The target was a dehydratase from Actinomycetes, possibly a single domain of it.

Target sequence: MTDVHELAAALREHLGARGETATTEVERGALRSFARATGDPHPVHHGDVAPPTYVAALRAPLPDLPRPAEPFRSHLHTDDEIVLHQPIRAGDVLETVAELTDVFVKEGRVGPMLFTQVTFTTTRDGEPVSTVAWTEVEHA

Starting minibinder sequence: SNADYIVLTIRQRGNRIRIKYQYYDEDSEEGKKAKKLYEEAIKKGKKVTDAEELPLEPGLENYQRVVIRGKNLQIIIPKKKR

Here is the predicted structure of the unmutated complex.
């Protein structure tokens, strides 16, 4: 079994590591499907403007990071923290990058729990659009 | 062991949104509460199930896409059978 604290220490050496840039072209159909799925009763946003939570679907490859010797038996997504700087509209071309921004360990009932935070930063023409801090927990 | 319900708590303050994900087995106290709330939402026609439109993480195949409309919103997503 990998020592979770040793893995966390190795991961901390990679804080700030970034994956490759992903490009997303925002499709009007995708925005409309999102708005309908959420049951928006009065739709200022049923046209070309993305609802705020749409940014959680903007993904990019993770950087290459240290891995446990054995796969964890549990892996859960616990939190999103979203900051919006600009609205997103159909036809926008967005660039997203994933960055490892936090690593910590908490003791739980089943032993040490590894928490990792990956922050997805999205820009349009180099200008900030959003950040999504994605936190996951893993344990044996 | 396995989570039967995923409860999303969504809070918006200005341009900041926080989403917290909680996982409950059906036989736990929280799972029983989640089940009751889920069944009431279905009865009222509030639940829309389209988990493929927000693939946030492998294993969240049955979650409902959300739109932030107020300070706090809770969405309860039953997990797909394995």
């Amino acid at each position: 079994m990998t020592d979770v604290h040793e893995l966390a220490a190795a991961l901390r050496e990679h804080l700030g590591a970034r994956g490759e840039t992903a490009t997303t072209e925002v499709e009007r159909g995708a925005l409309r499907s999102f708005a309908r799925a959420t049951g928006d009763p009065h739709p200022v946003h049923h046209g070309d403007v993305a609802p705020p939570t749409y940014v959680a679907a903007l993904r990019a490859p993770l950087p290459d990071l240290p891995r446990p010797a054995e796969p964890f038996r549990s892996h859960l997504h616990t939190d999103d923290e979203i900051v919006l700087h600009q609205p997103i509209r159909a036809g926008d071309v967005l660039e997203t990058v994933a960055e490892l921004t936090d690593v910590f360990v908490k003791e739980g009932r089943v032993g040490p729990m590894l928490f990792t935070q990956v922050t997805f930063t999205t820009t349009r023409d180099g200008e900030p659009v959003s950040t999504v801090a994605w936190t996951e927990v893993e344990h044996a | 062991s396995n989570a039967d319900y995923i409860v999303l708590t969504i809070r918006q303050r200005g341009n900041r949104i926080r989403i917290k994900y909680q996982y409950y087995d059906e036989d736990s106290e929280e799972g029983k509460k989640a089940k009751k709330l889920y069944e009431e939402a279905i009865k009222k026609g509030k639940k829309v199930t389209d988990a493929e439109e927000l693939p946030l993480e492998p294993g969240l195949e049955n979650y409902q896409r959300v739109v932030i409309r107020g300070k706090n919103l809770q969405i309860i997503i039953p997990k797909k059978k394995r």

All structures and binding outcomes described here were computed predictions, not measurements.

## Candidate 1

Arg18→Asn in the binder's strand 2 and Glu53→Met in a loop left predicted binding about the same. Asn18 traded a salt bridge with target Glu81 for a hydrogen bond to the target's Asp80 backbone. In a shifted pose, Met53 rested against target Phe34, which the glutamate had only grazed. These changes may have offset each other, and the starting sequence remained the working design.

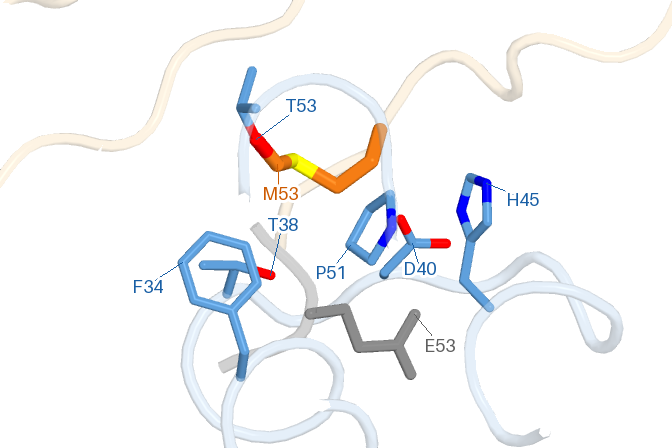
Glu53→Met, with the old binder overlaid on the new pose, the old side chain gray, the new one orange, and target residues including Phe34 and Thr38 blue. Dashes in these pictures mark polar contacts in a single prediction; the text follows the consensus of the predictions, so the two can differ.

## Candidate 2

With Arg16→Phe in strand 2 and Leu56→Phe in a loop, predicted binding was essentially unchanged. The binder shifted: position 16 moved from target Val83 to Glu81, and position 56 from target Ala56 to Leu84. Binder Val66 also reached target Thr38, while binder Ile75 and Ile76 met target Ala37. The rearrangement brought no net benefit, and neither mutation was kept.

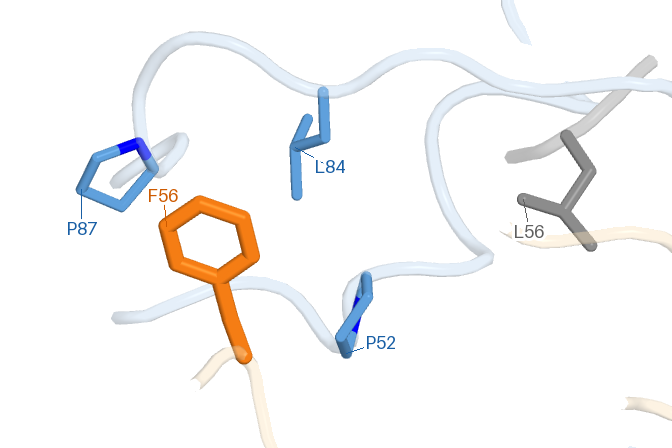
Leu56→Phe near target Pro52, Leu84 and Pro87, with the old binder overlaid on the new pose.

## Candidate 3

Tyr23→Phe in strand 2 and Pro55→Ile in a loop were predicted to weaken binding. Phe23 still touched target Leu76 but, lacking the hydroxyl, lost the hydrogen bond to the target's His77 backbone. Ile55 met target Pro41 in an altered pose. The missing bond was a plausible cause, though the mutations were not separated. Both were dropped.

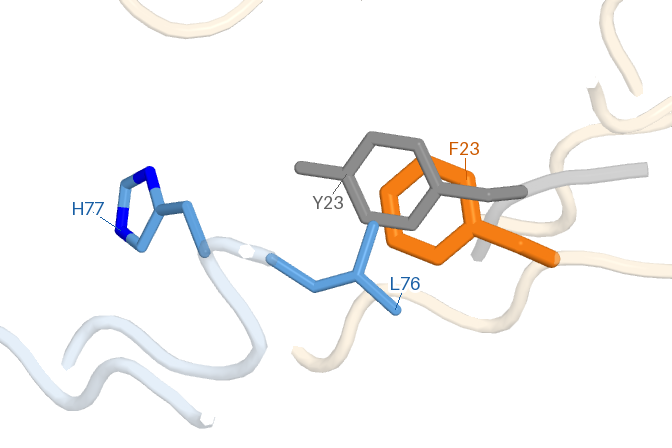
Tyr23→Phe beside target Leu76 and His77.

## Candidate 4

Ile17→Lys and Tyr21→Phe, both in strand 2, were predicted to weaken binding greatly and were discarded. The binder could no longer be placed reliably. Previously, Ile17 had nestled against target Pro52 and Ile82, and Tyr21 had hydrogen-bonded to target Asp80. Putting a charge among nonpolar groups, removing the hydroxyl, or both could have been responsible.

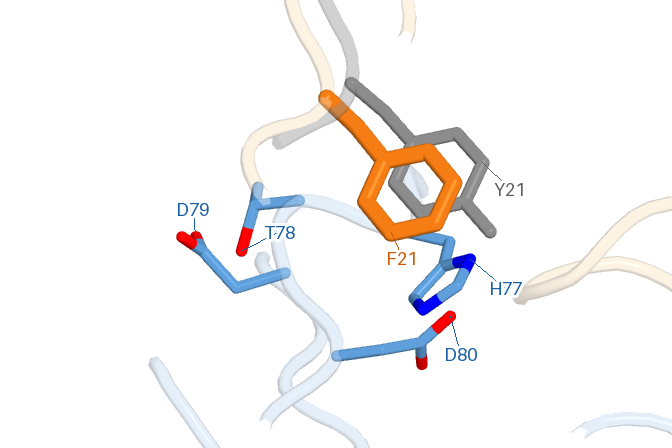
Tyr21→Phe near target His77 through Asp80, with the variant overlaid on the earlier pose.

## Candidate 5

Lys20→Arg in strand 2 and Val48→Tyr in a loop made little difference to predicted binding. Either basic residue at position 20 only skimmed target Thr78 and Asp79. The pose shifted and Tyr48 reached target Gly39, where valine had lacked a stable partner, but this apparently added little. The working design stayed as it was.

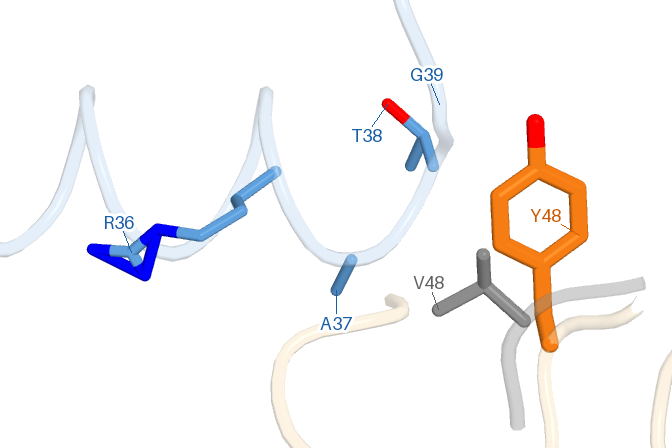
Val48→Tyr beside target Arg36 through Gly39.

## Candidate 6

Gln12→Arg in strand 1 and Arg65→Tyr in strand 3 were predicted to strengthen binding. Arg12 lay against target Pro52, whereas glutamine had made no lasting contact. Tyr65 turned a glancing approach to target Ala37 into close packing and a hydrogen bond to its backbone, suggesting that a ring with a hydroxyl suited this small helical residue. The pose moved, and binder Glu57 gained a hydrogen bond to target His77. Both mutations entered the working design.

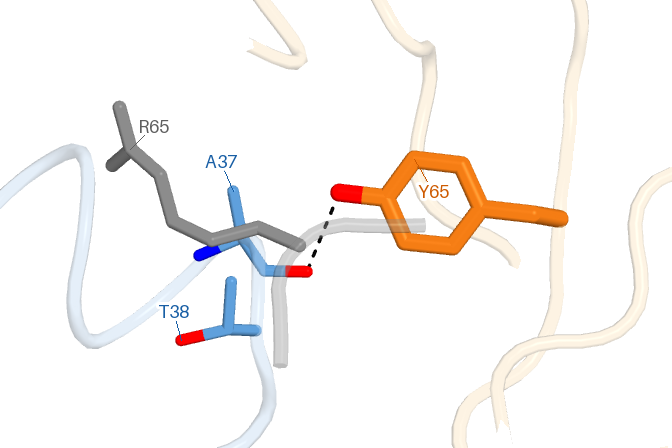
Arg65→Tyr near target Ala37 and Thr38, with the old binder overlaid on the new pose.

## Candidate 7

The candidate carrying Tyr23→Leu in strand 2 and Pro58→Tyr in a loop was predicted to bind far more weakly. Leu23 stayed against target Leu76, but the pose changed and target His77 lost its hydrogen bonds from binder positions 23 and 57. Tyr58 merely brushed target Ala56. Besides the lost bonds, removing proline may have loosened the loop. Neither mutation was retained.

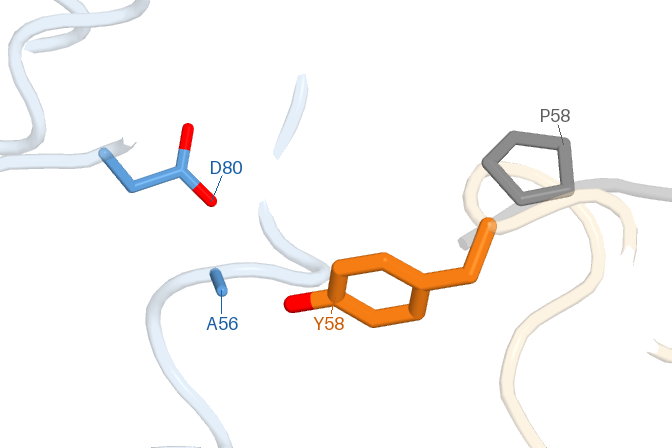
Pro58→Tyr near target Ala56 and Asp80, with the old binder overlaid on the new pose.

## Candidate 8

The candidate carrying Arg13→Lys in strand 1 and Glu61→Lys in a loop was predicted to bind more tightly. Neither position touched the target consistently before or after, so the contacts did not explain the gain. This became the working design.

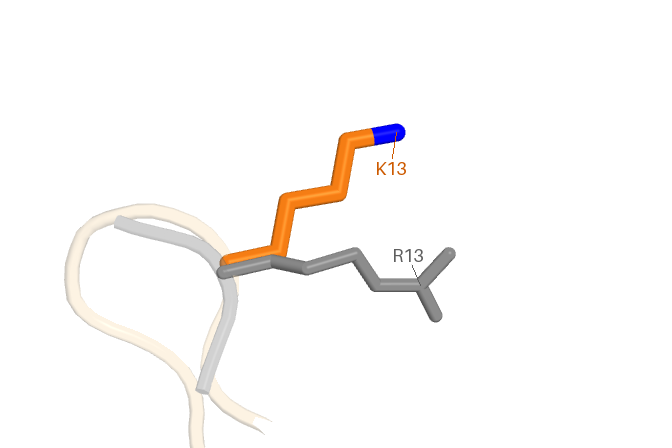
Arg13→Lys, with no target residue close enough to draw.

## Candidate 9

Predicted binding held level with Asn15→Asp in a loop and Tyr23→Trp in strand 2. Asp15 kept only the backbone pairing with target Leu84. Trp23 preserved the contact with target Leu76 and the hydrogen bond to the His77 backbone, its ring NH presumably replacing the hydroxyl. Binder Tyr63 took over the bond to target Ala37 as binder Tyr65 switched to target Arg36. The pair was not kept.

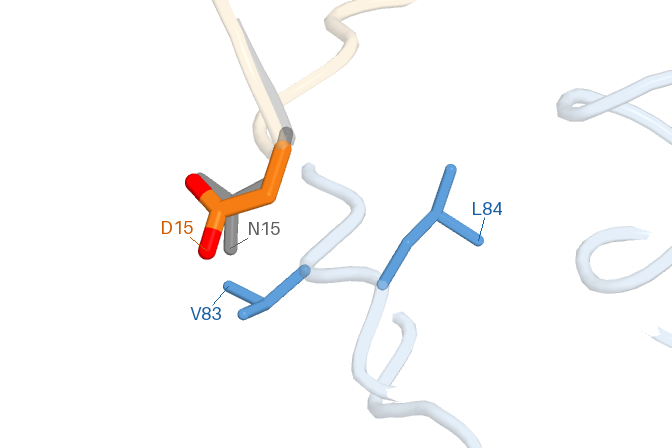
Asn15→Asp beside target Val83 and Leu84.

## Candidate 10

Arg18→Asn in strand 2 and Leu54→Glu in a loop were predicted to weaken binding and were dropped. Position 18 exchanged its salt bridge, by then with target Asp79, for hydrogen bonds to target Asp80 and Glu81. Glu54 formed a salt bridge with target Arg36, but binder Pro55 and Leu56 came away from target Phe34. Since Asn18 had been tolerated in candidate 1, disruption of this nonpolar loop seemed the likelier cause.

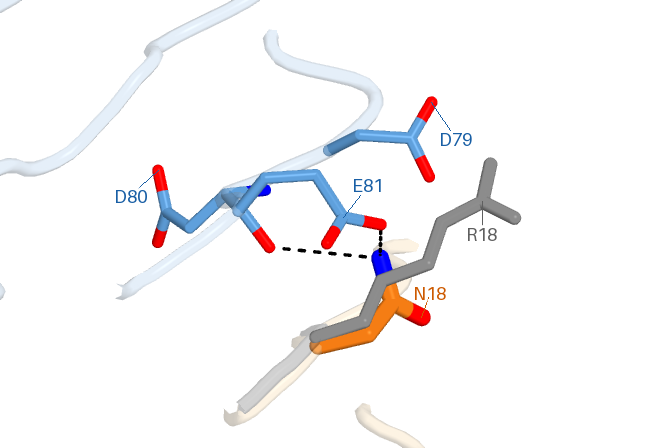
Arg18→Asn beside target Asp79, Asp80 and Glu81.

## Candidate 11

Arg18→Lys in strand 2 and Pro78→Val in strand 4 were predicted to strengthen binding and joined the working design. Lys18 gave up the salt bridge with target Asp79, and Val78, like the proline, had no stable target partner. Binder Gln74 gained a hydrogen bond to the target's Thr38 backbone. Valine suits strands better than proline and may have steadied strand 4, although neither mutation was tested alone.

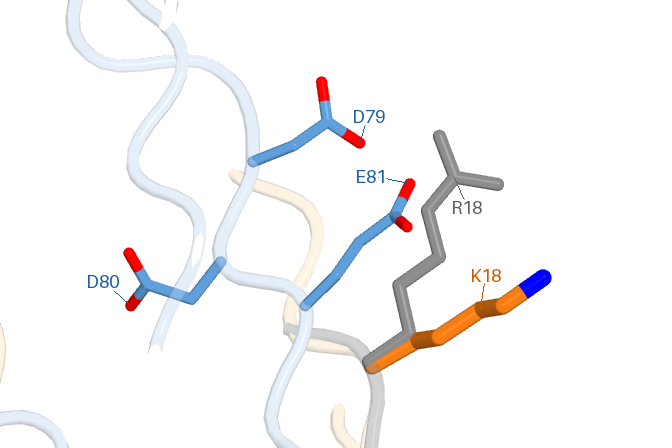
Arg18→Lys beside target Asp79, Asp80 and Glu81.

## Candidate 12

With the loop mutations Asn15→Leu and Leu56→Gln, the binder was predicted to bind more weakly. Leu15 retained only the backbone pairing with target Leu84, as the tolerated Asp15 had. Leu56 had sat against target Phe34 and Thr38, which polar Gln56 scarcely reached, making lost hydrophobic contact the more plausible explanation. A new salt bridge from binder Arg69 to target Asp40 did not compensate, and the candidate was set aside.

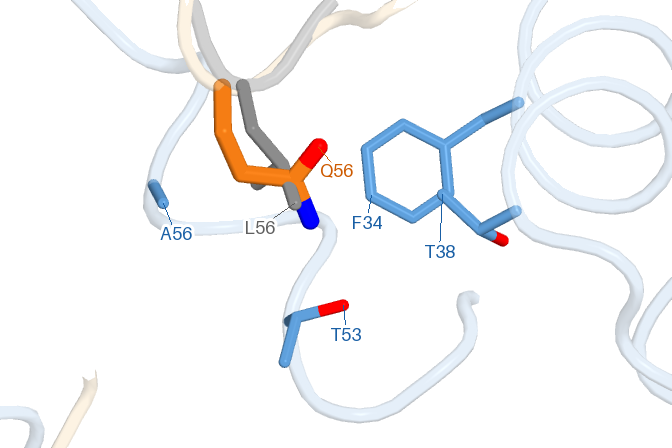
Leu56→Gln near target Phe34, Thr38, Thr53 and Ala56.

## Candidate 13

Tyr21→Arg in strand 2 and Glu57→Phe in a loop had little effect on predicted binding. Arg21 maintained the backbone pairing with target Thr78 and replaced the hydrogen bond to target Asp80 with a salt bridge, suggesting that another donor could serve here. Phe57 lost the glutamate's hold on target His77. Neither mutation was carried forward.

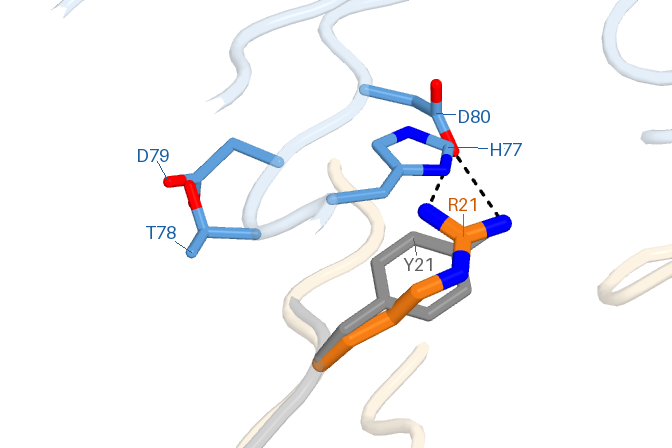
Tyr21→Arg beside target His77 through Asp80.

## Candidate 14

Glu57→Gln in a loop and Val78→Ile in strand 4 left predicted binding much as before. Gln57 lost the hydrogen bond to target His77, again suggesting that this bond was dispensable. Ile78, another strand-favoring residue, made no lasting target contact. The working design was unchanged.

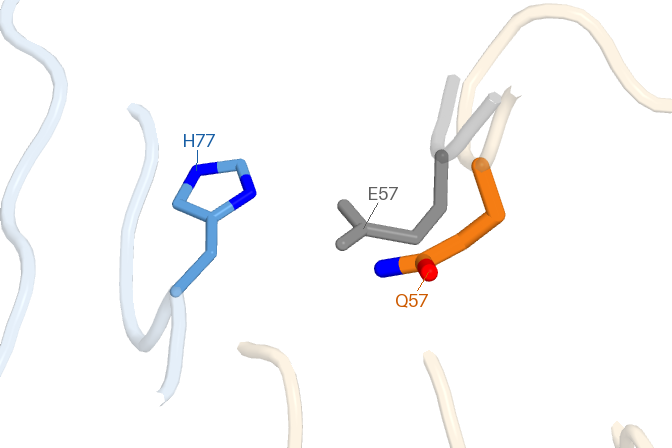
Glu57→Gln beside target His77.

## Candidate 15

Lys18→Tyr in strand 2 and Leu54→Asp in a loop were predicted to weaken binding sharply. Tyr18 leaned on target Glu81, while Asp54 lacked even the leucine's light touch on target Ala37. Farther along the binder loop, Glu57 and Pro58 lost their packing against target His77 and Arg59, respectively. As in candidate 10, an acid at position 54 may have disturbed the loop, though Tyr18 could have contributed. Both were discarded.

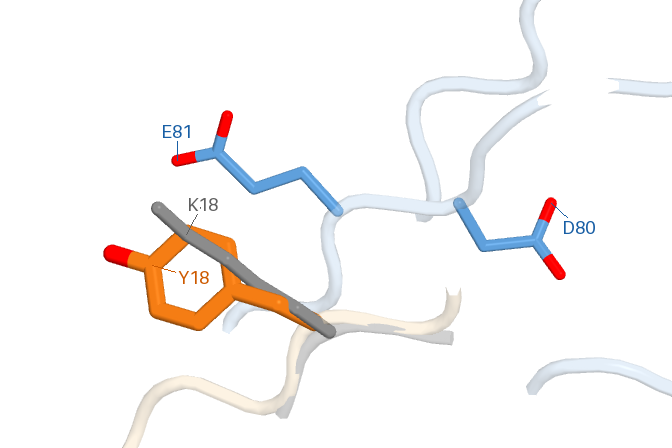
Lys18→Tyr beside target Asp80 and Glu81.

## Candidate 16

Predicted binding was about the same after Arg16→Met and Lys20→Thr in strand 2. Met16 gave up the contact with target Val83, and Thr20 remained at the fringe of target Thr78 and Asp79. Neither original side chain appeared essential, and the mutations were not adopted.

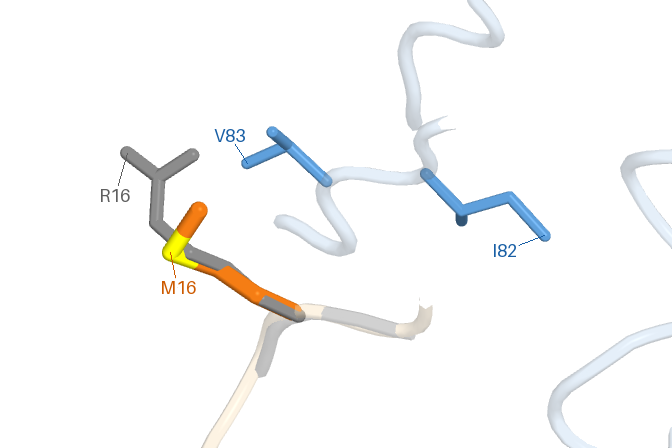
Arg16→Met beside target Ile82 and Val83.

## Candidate 17

Arg12→Val in strand 1 and Arg69→Phe in strand 3 produced no clear change in predicted binding. The shorter Val12 no longer reached target Pro52, while Phe69 met target Pro41 as arginine had. This hinted, without proof, that Tyr65 had mattered more than Arg12 in candidate 6. The pair was not kept.

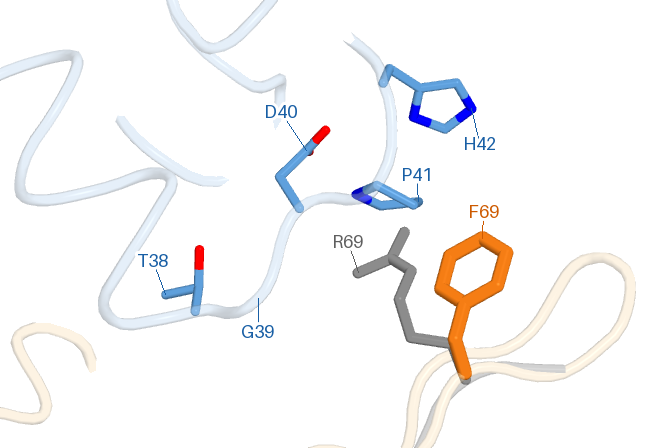
Arg69→Phe beside target Thr38 through His42.

## Candidate 18

With Ile19→Tyr and Lys20→Thr in strand 2, the binder was predicted to bind much more weakly. Tyr19 kept the backbone pairing with target Asp80 and added contacts with target Pro52, Thr53 and Ile82, while Thr20 hydrogen-bonded to target Asp79. However, binder Asn15, Ile17 and Tyr21 lost packing against target Leu84, Thr53 and Asp79, respectively. Because Thr20 had been tolerated in candidate 16, the bulky tyrosine probably crowded its neighbors. Both mutations were dropped.

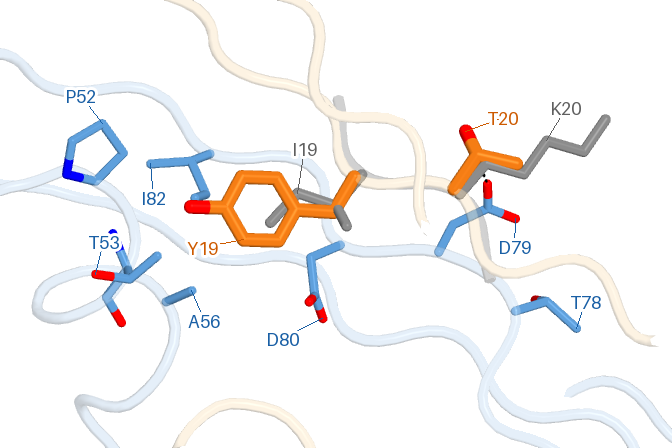
Ile19→Tyr and Lys20→Thr near target residues including Pro52, Thr53, Asp79, Asp80 and Ile82.

## The final design and what the predictions favored

Candidate 11 was the best design overall and was predicted to bind far more tightly than the start. It carried Gln12→Arg, Arg13→Lys, Arg18→Lys, Glu61→Lys, Arg65→Tyr and Pro78→Val.

Final sequence: SNADYIVLTIRRKGNRIKIKYQYYDEDSEEGKKAKKLYEEAIKKGKKVTDAEELPLEPGLKNYQYVVIRGKNLQIIIVKKKR

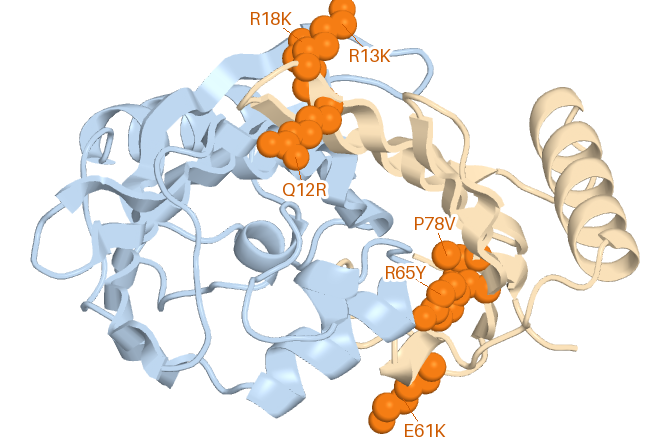
The final complex, with the target pale blue, the binder pale orange, and side chains that differ from the start as orange spheres.

The predictions favored a binder strand running along target Leu76 through Leu84, with binder positions 15, 17, 19 and 21 pairing backbone to backbone with target Leu84, Ile82, Asp80 and Thr78. Because mutations came in pairs, side-chain preferences remained inferences. Isoleucine suited binder positions 17 and 19. Position 21 accepted tyrosine or arginine as a donor to target Asp80, and position 23 favored an aromatic donor to the target's His77 backbone, either tyrosine or tryptophan.

At a second patch, around target Phe34, Ala37 and Thr38, the predictions favored a nonpolar binder loop at positions 54 to 56, supported by hydrogen bonds from binder Tyr65 and Gln74 to the target backbone. Binder positions 16, 20 and 57 tolerated varied replacements.

The changes to avoid in the binder, on these predictions, were lysine at 17 combined with loss of the donor at 21, a bulky ring at 19, loss of the donor at 23, an acid at 54 and probably a polar residue at 56. Added contacts, even salt bridges, did not rescue candidates that gave up these features.